The target is an anti-sigma factor antagonist from a Gammaproteobacteria bacterium.

Target sequence: MTVWRTRNEPDRHRARRSNARHATPAVLGLTCRQEAPMEIATERDGGTLLLTVSGRIDGLNAHEFQDSATGAIEDADGHVILDFENVSYISSAGLRAVLLIAKTVRERHAQFAVCSLTKLVDEVFRISGFDNIVPIHETRAAAVAAAQR

Starting minibinder: MPEEFSEKFEEFFEKNRAKILEKLLKKFNKSEILRKYYSPEERESYIEEKVDQVFYAWYLIGFNEEEAIKFLKKILKN

Structure prediction before any mutation:
């Protein structure tokens, strides 16, 4: 089913969804808002910070995305990994935010990588040349293993 | 906008900017998944914005101008 319509509450995680025909452009009507809030979860192990990002990264939330990710970084973090498994869409503003996060990580003398790109996001990264700029791993496990050497 | 690249790189980039955009947009338009999620106008705007931002980020993240030029030349050959 369907889902619910998420009302902008950052604490909602769960989520859910339906095929209504939609309304009014229904096919697209509900998708013009957030299908799920953009959220970032943090985990830390052995000098590696793992940031699991969820939702859509667009021009409305790209700045918040950048600030939350950079604000999570601590001095002891030698590796920072963005896990994109649950990121369904990224705008040009969102990709810029990823590049600025990567710059922040490098300025702190840490290593930066991304992992688990969906097919859409992977294609965007390849067309933009981003895969020549930062390491991209197919899975979280591969990214974590690379960080542990 | 920072002046992070040399005048020589900027002259090379501006000389080839239209062709680089054309090549990248053609590549974007060949991708079925990208065409599904981006309208024609969005694709053009995306590529224009990204060309400048990607090369800026290459310099700031520690790729140098020689690597950026190699990448641009590869795009121009395809």
């Amino acid at each position: 089913m369907t889902v619910w319509r998420t009302r902008n509450e950052p604490d909602r995680h769960r989520a859910r969804r339906s095929n209504a025909r939609h309304a009014t452009p229904a096919v697209l009507g509900l998708t013009c808002r957030q299908e799920a809030p953009m959220e970032i979860a943090t985990e830390r192990d052995g000098g590696t910070l793992l940031l699991t990002v969820s939702g859509r990264i667009d021009g409305l939330n790209a700045h918040e995305f950048q600030d939350s990710a950079t604000g999570a970084i601590e001095d002891a973090d030698g590796h920072v990994i963005l896990d994109f498994e649950n990121v369904s869409y990224i705008s040009s503003a969102g990709l810029r935010a990823v590049l600025l996060i990567a710059k922040t990580v490098r300025e702190r003398h840490a290593q930066f990588a991304v992992c688990s790109l969906t097919k859409l996001v992977d294609e965007v990264f390849r067309i933009s040349g981003f895969d020549n700029i930062v390491p991209i791993h197919e899975t979280r496990a591969a990214a974590v293993a690379a960080a542990q050497r | 906008m920072p002046e992070e690249f040399s005048e020589k790189f900027e002259e090379f980039f501006e000389k080839n900017r239209a062709k680089i955009l054309e090549k990248l947009l053609k590549k974007f338009n060949k991708s079925e998944i990208l065409r599904k999620y981006y309208s024609p106008e969005e694709r053009e705007s995306y590529i224009e914005e990204k060309v400048d931002q990607v090369f800026y980020a290459w310099y700031l993240i520690g790729f140098n101008e020689e690597e950026a030029i190699k990448f641009l030349k590869k795009i121009l050959k395809n």

All structures and binding effects here are computational predictions, not lab measurements.

The first mutant of the binder is Y46->R/V54->P. Both sit in helix 3, Y46 against target S91, S92 and V124, and V54 against target S128. The mutant is predicted to hold the target less firmly, and no reliable binding mode emerges. Proline probably distorts the helix, and arginine is a poor stand-in for an aromatic ring. The starting design stays the template, meaning the best design so far.

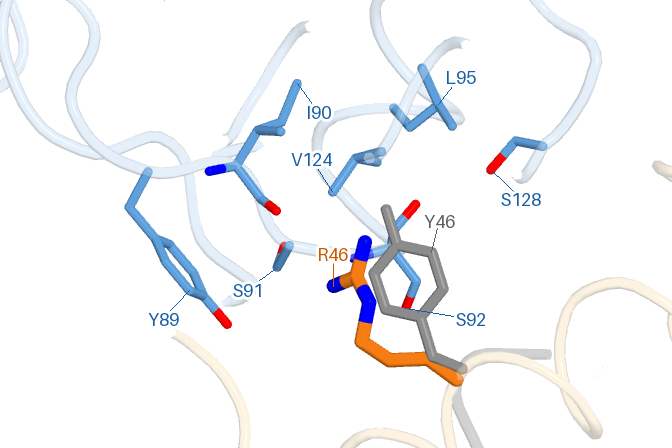
Y46->R overlaid on the template's pose near target S91, S92 and V124, with the old side chain gray, the new one orange and target residues blue. These views use one predicted model apiece and draw its polar contacts as dashes; some don't hold up in repeat predictions, and the text doesn't count them.

Next is Y38->R/Q53->R. Loop residue Y38 touches target Y89 and V124 and hydrogen-bonds to the I90 backbone, while Q53 in helix 3 meets target R96. The pair is a predicted loss for binding and is dropped. The model cannot place this binder with confidence, though repulsion between the new arginine and target R96 is a reasonable suspect.

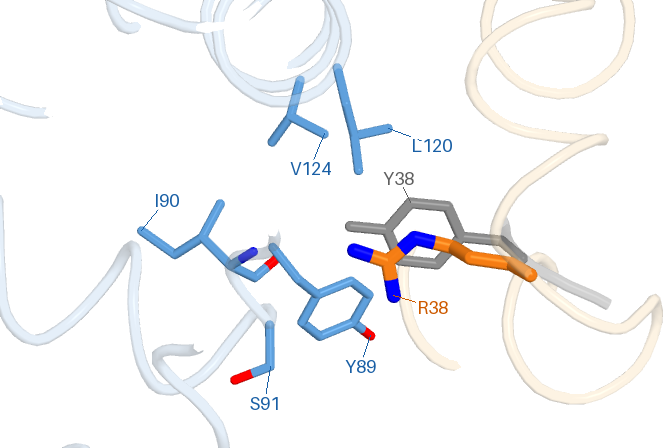
Y38->R overlaid on the template's pose, with target Y89, I90 and V124.

In S31->K/K50->L, the loop serine starts out hydrogen-bonded to target E123, and the helix 3 lysine lies against target S92 and L95, bonding to the S92 backbone. The modelled complex seems far more tightly bound, so this becomes the template. The binder repositions: K31 forms a salt bridge with target E123, L50 rests on target S128, and W58 reaches target L99. Charge pairing and the removal of a lysine from a partly greasy surface could both contribute.

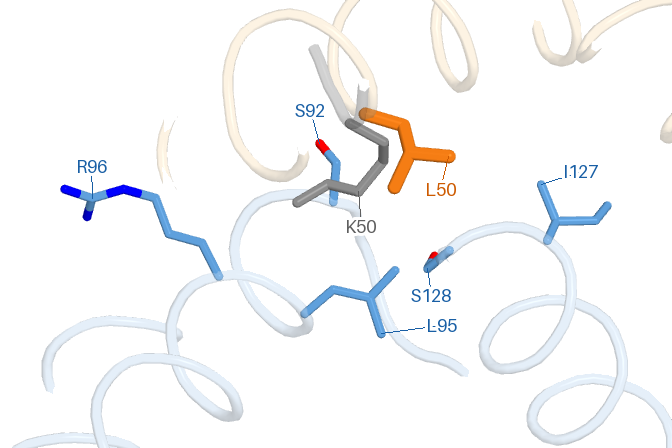
K50->L among target S92, L95 and S128.

I33->Q/L50->Y changes that leucine beside target S128, plus a helix 2 isoleucine touching target K119 and L120. Predicted affinity worsens sharply, and the template stays. Q33 keeps the same neighbors and Y50 adds a hydrogen bond to the target S128 backbone, but Y46 loses its bond to the target I90 backbone. The bulky ring may disturb helix 3, or glutamine may cover L120 poorly.

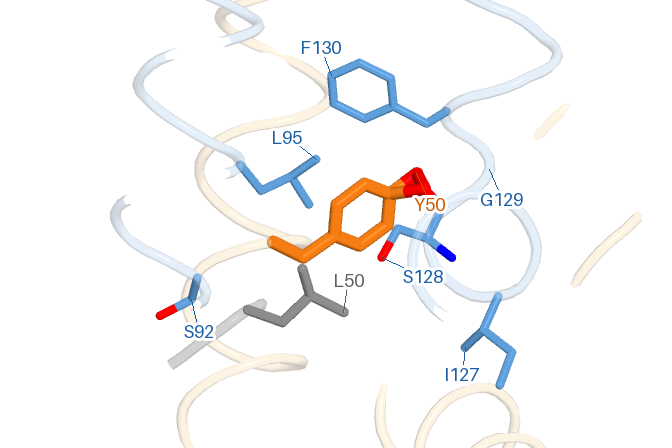
L50->Y with target I127, S128 and G129.

Y37->W/Y46->S replaces two tyrosines. Y37 in helix 2 covers target L120, and Y46 touches target S91 and V124 while bonding to the I90 backbone. This mutant is expected to bind much worse and is discarded. Its position on the target is uncertain, but serine is presumably too short to do either of Y46's jobs, and tryptophan may crowd its site.

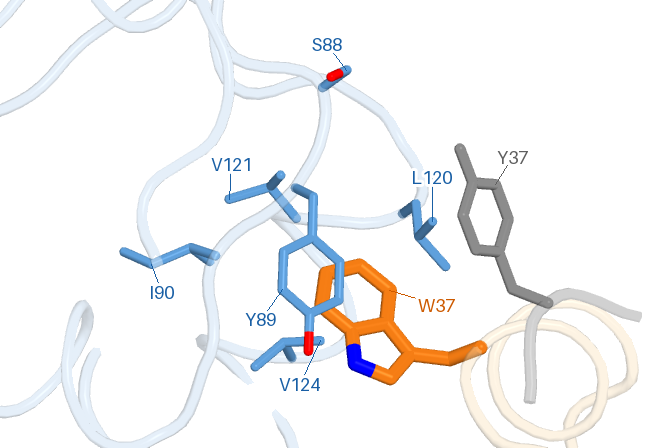
Y37->W near target Y89, L120 and V124.

Y37->H/F71->V alters the same contact with target L120, along with a helix 4 ring lying over target S128 and G129. The binder is predicted to grip less firmly, so neither is kept. In the shifted complex, H37 still meets L120, while V71 touches target N132 instead. Both side chains are smaller and probably bury less nonpolar surface.

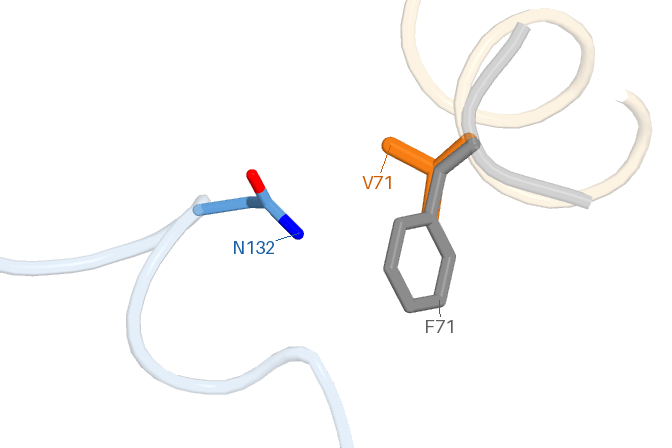
F71->V beside target N132, with the old binder overlaid on the new pose.

K31->P/I61->V swaps out the lysine paired with target E123 and a helix 3 isoleucine touching target L99 and K103. The computed result is roughly binding-neutral, and the template is unchanged. P31 touches E123 without a salt bridge, and V61 keeps its neighbors and adds a backbone hydrogen bond to target R106. As the binder moves, Y46 trades its bond to target I90 for one to S128, and E42 bonds to target Y89. The salt bridge therefore looks replaceable.

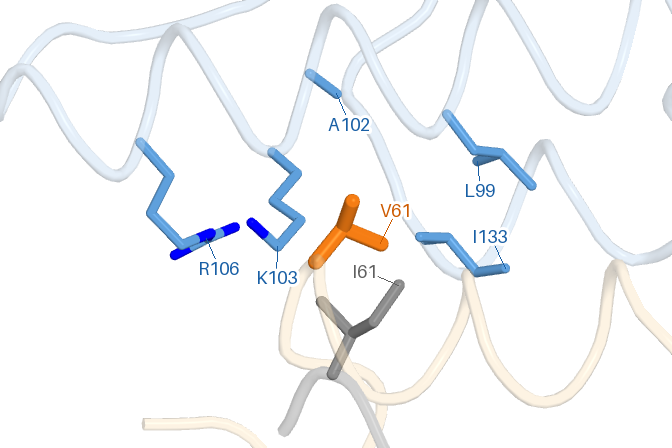
I61->V with target L99, K103 and R106, the old binder overlaid on the new pose.

L34->Y/I61->V pairs that same valine with a change in helix 2, where L34 leans on target E123. The predicted complex seems more loosely bound, and it is set aside. The binder resettles, with Y34 reaching target L120 and bonding to the E123 and V124 backbone, and V61 also touching target A102 and I133. These additions don't explain the loss. Since V61 was tolerated before, the rigid tyrosine is the likelier cause.

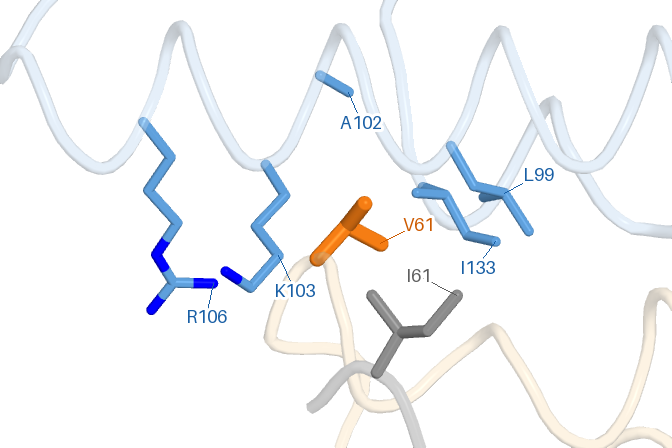
I61->V with target L99, A102 and I133, the old binder overlaid on the new pose.

With F28->Q/Y37->F, the rings in question are F28 in helix 1, on target I127, and Y37, on target L120. Computed affinity falls steeply, so the template holds. There is no dependable structure to inspect. Making the partner of I127 polar seems more drastic than removing a hydroxyl, although the two effects can't be separated.

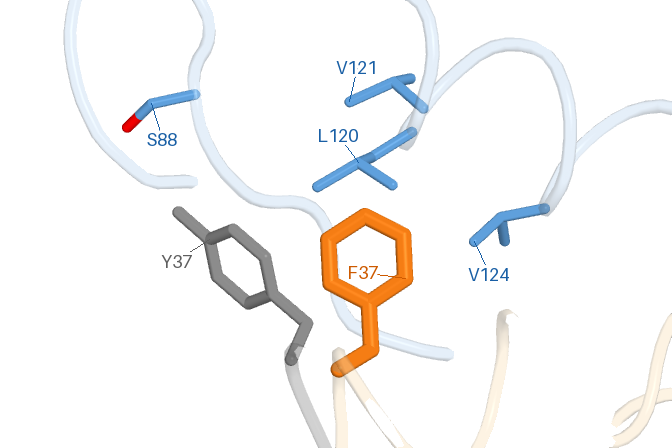
Y37->F near target L120, V121 and V124.

Y37->D/Y46->S returns to the tyrosines at target L120 and at target I90, S91 and V124. The prediction is much worse binding, and the mutant is dropped. Again the model finds no convincing arrangement. Y46->S has now fared badly with two very different partners, which points to Y46, but a carboxylate beside L120 is probably costly too.

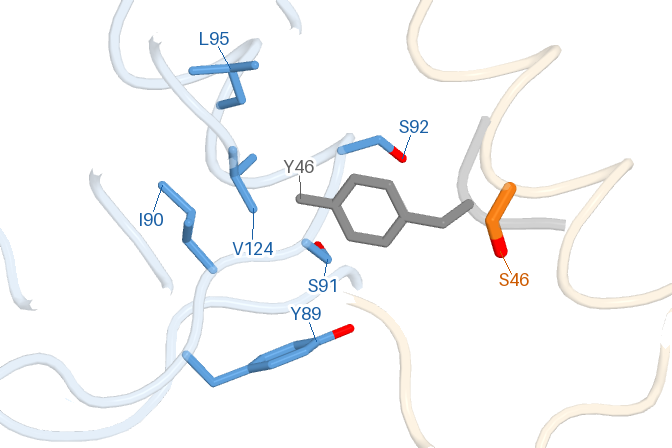
Y46->S with target I90, S91 and V124.

Then comes L34->I/W58->F. L34 contacts target E123, and W58 in helix 3 spans target L99, G129 and I133. This binder is predicted to hold on more firmly and becomes the template. I34 adds target I127, F58 keeps L99 and I133, and the binder shifts so that F71 also meets I133. The smaller ring may let the helices sit better against this hydrophobic patch.

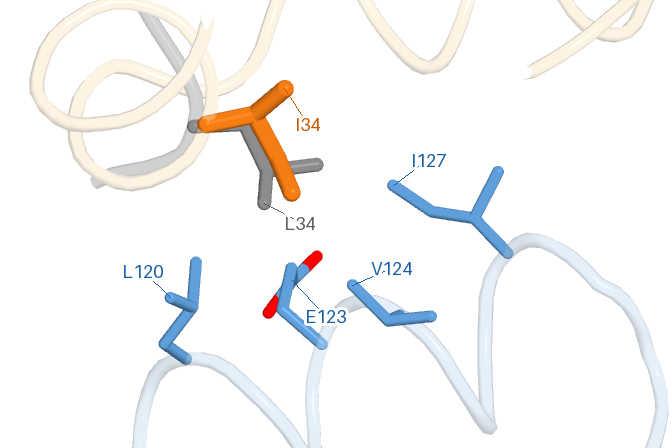
L34->I with target L120, E123 and I127.

K31->I/E49->K changes the salt-bridge partner of target E123 and a helix 3 glutamate that hydrogen-bonds to target S92. It is a computed loss for binding and is not carried forward. I31 still touches E123 but cannot pair with its charge, and K49 only grazes S92. Since P31 was tolerated without the bridge, the charge reversal at 49, or the two losses together, may be responsible.

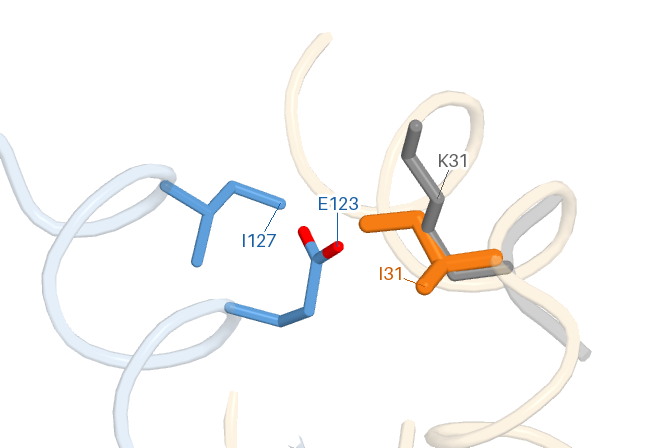
K31->I beside target E123 and I127.

In I34->M/Y59->Q, the isoleucine lies against target E123 and I127, while Y59 in helix 3 has no lasting target contact. The modelled complex seems more tightly bound, making this the new template. M34 extends across target L120, E123, V124 and I127, and Q59 stays off the interface. Methionine's flexible chain likely fits this surface well, though an indirect effect of Q59 is possible.

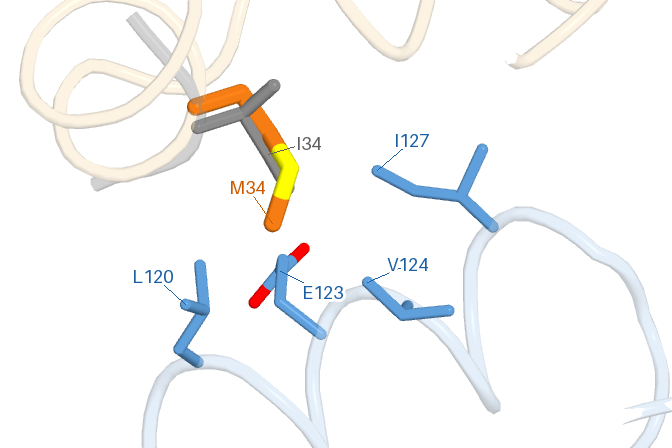
I34->M with target L120, E123, V124 and I127, the old binder overlaid on the new pose.

E42->Q/I61->A involves two helix 3 residues. E42 makes no steady target contact, and I61 now touches target R96, L99 and L100. Predicted affinity worsens, so the template stays. Q42 is still out of contact, and A61 has only a backbone hydrogen bond to target R106. Alanine is probably too small to cover the nonpolar surface that isoleucine or valine reaches.

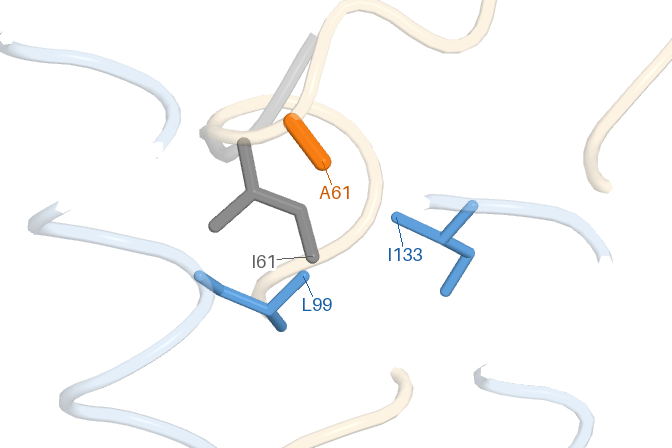
I61->A near target L99 and I133, the old binder overlaid on the new pose.

L25->T/Y38->W changes a helix 1 leucine away from the interface and the loop tyrosine resting on target Y89. The mutant is expected to bind about the same and does not replace the template. T25 makes no regular contact and W38 still meets Y89, so the larger ring apparently adds little.

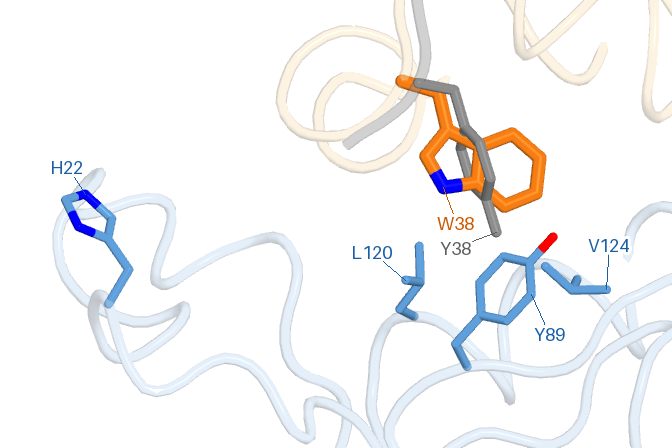
Y38->W with target Y89, L120 and V124.

Y38->L/K74->R changes that tyrosine by target Y89 and a helix 4 lysine touching target N132. The binder is predicted to hold the target more firmly, and both substitutions go into the template. R74 keeps N132, and L38 only brushes Y89. The binder shifts, with Y46 gaining target Y89 and L95 while M34 leaves target I127. A smaller residue at 38 may give Y46 room, though arginine could also help.

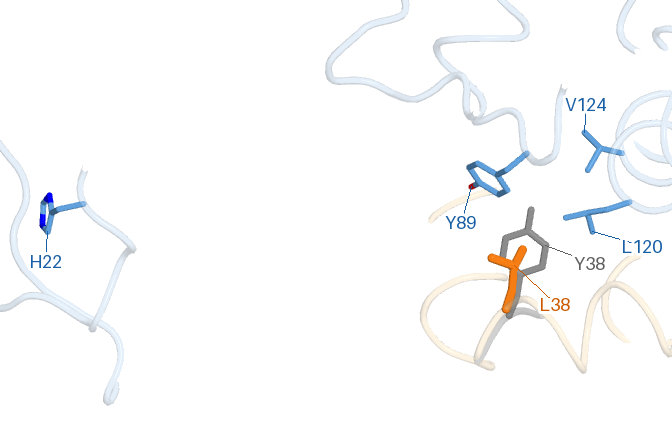
Y38->L with target Y89, L120 and V124.

In F55->L/R74->E, the helix 3 phenylalanine skims target S128 and F130, and the arginine contacts target N132. This is a large predicted loss for binding, and the template stays. Neither new residue keeps a steady target contact, and the displaced binder loses the contact between M34 and target E123. Glutamate may be too short or unsuitably charged, and F55 may support the binder's own fold.

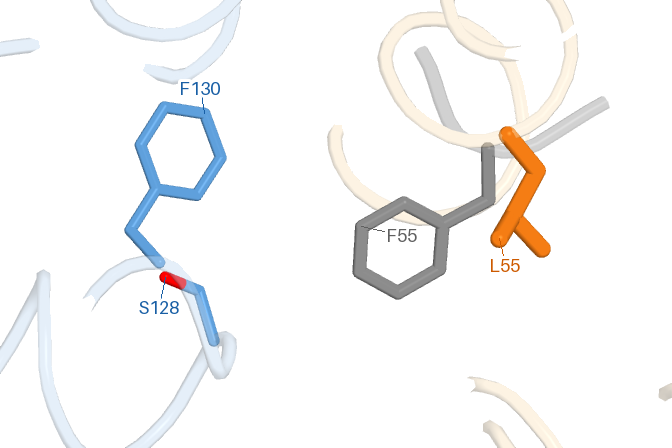
F55->L beside target S128 and F130.

The best design overall is the Y38->L/K74->R mutant, which also carries S31->K, L34->M, K50->L, W58->F and Y59->Q. It has a confidently modelled interface and is predicted to bind far better than the starting design.

Final sequence: MPEEFSEKFEEFFEKNRAKILEKLLKKFNKKEIMRKYLSPEERESYIEELVDQVFYAFQLIGFNEEEAIKFLKRILKN

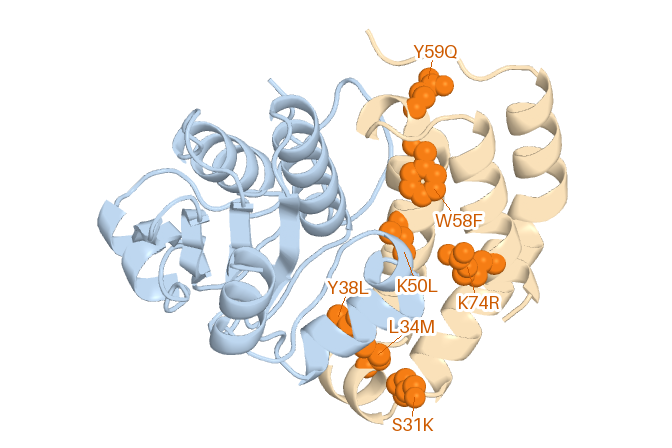
The final complex, with the target pale blue, the binder pale orange and side chains that differ from the start as orange spheres.

For this target, the predictions favor broad nonpolar coverage with a few polar contacts, bearing in mind that every substitution was tested in a pair. Binder Y46 looks central, touching target Y89, S91, S92, L95 and V124 and bonding to the I90 backbone. The target helix bearing L120, V124, I127 and S128 suits binder F28, I33, Y37, a flexible M34 and an aliphatic L50. Target L99 and I133 favor hydrophobic partners such as binder I61, F63 and F71, with phenylalanine at 58 and leucine at 38 also fitting well. The preferred polar contacts are binder K31 with target E123, which is not indispensable, E49 with target S92, and R74 with target N132.

The predictions argue against polar replacements for binder F28, I33 or Y46, replacing Y37, tyrosine at 34 or 50, proline in helix 3, and shrinking 61 to alanine or 71 to valine. They also disfavor arginine at 38 or 53 and charge reversal at 49 or 74. Extra hydrogen bonds are not enough on their own, since several mutants gain them with no rise in predicted affinity.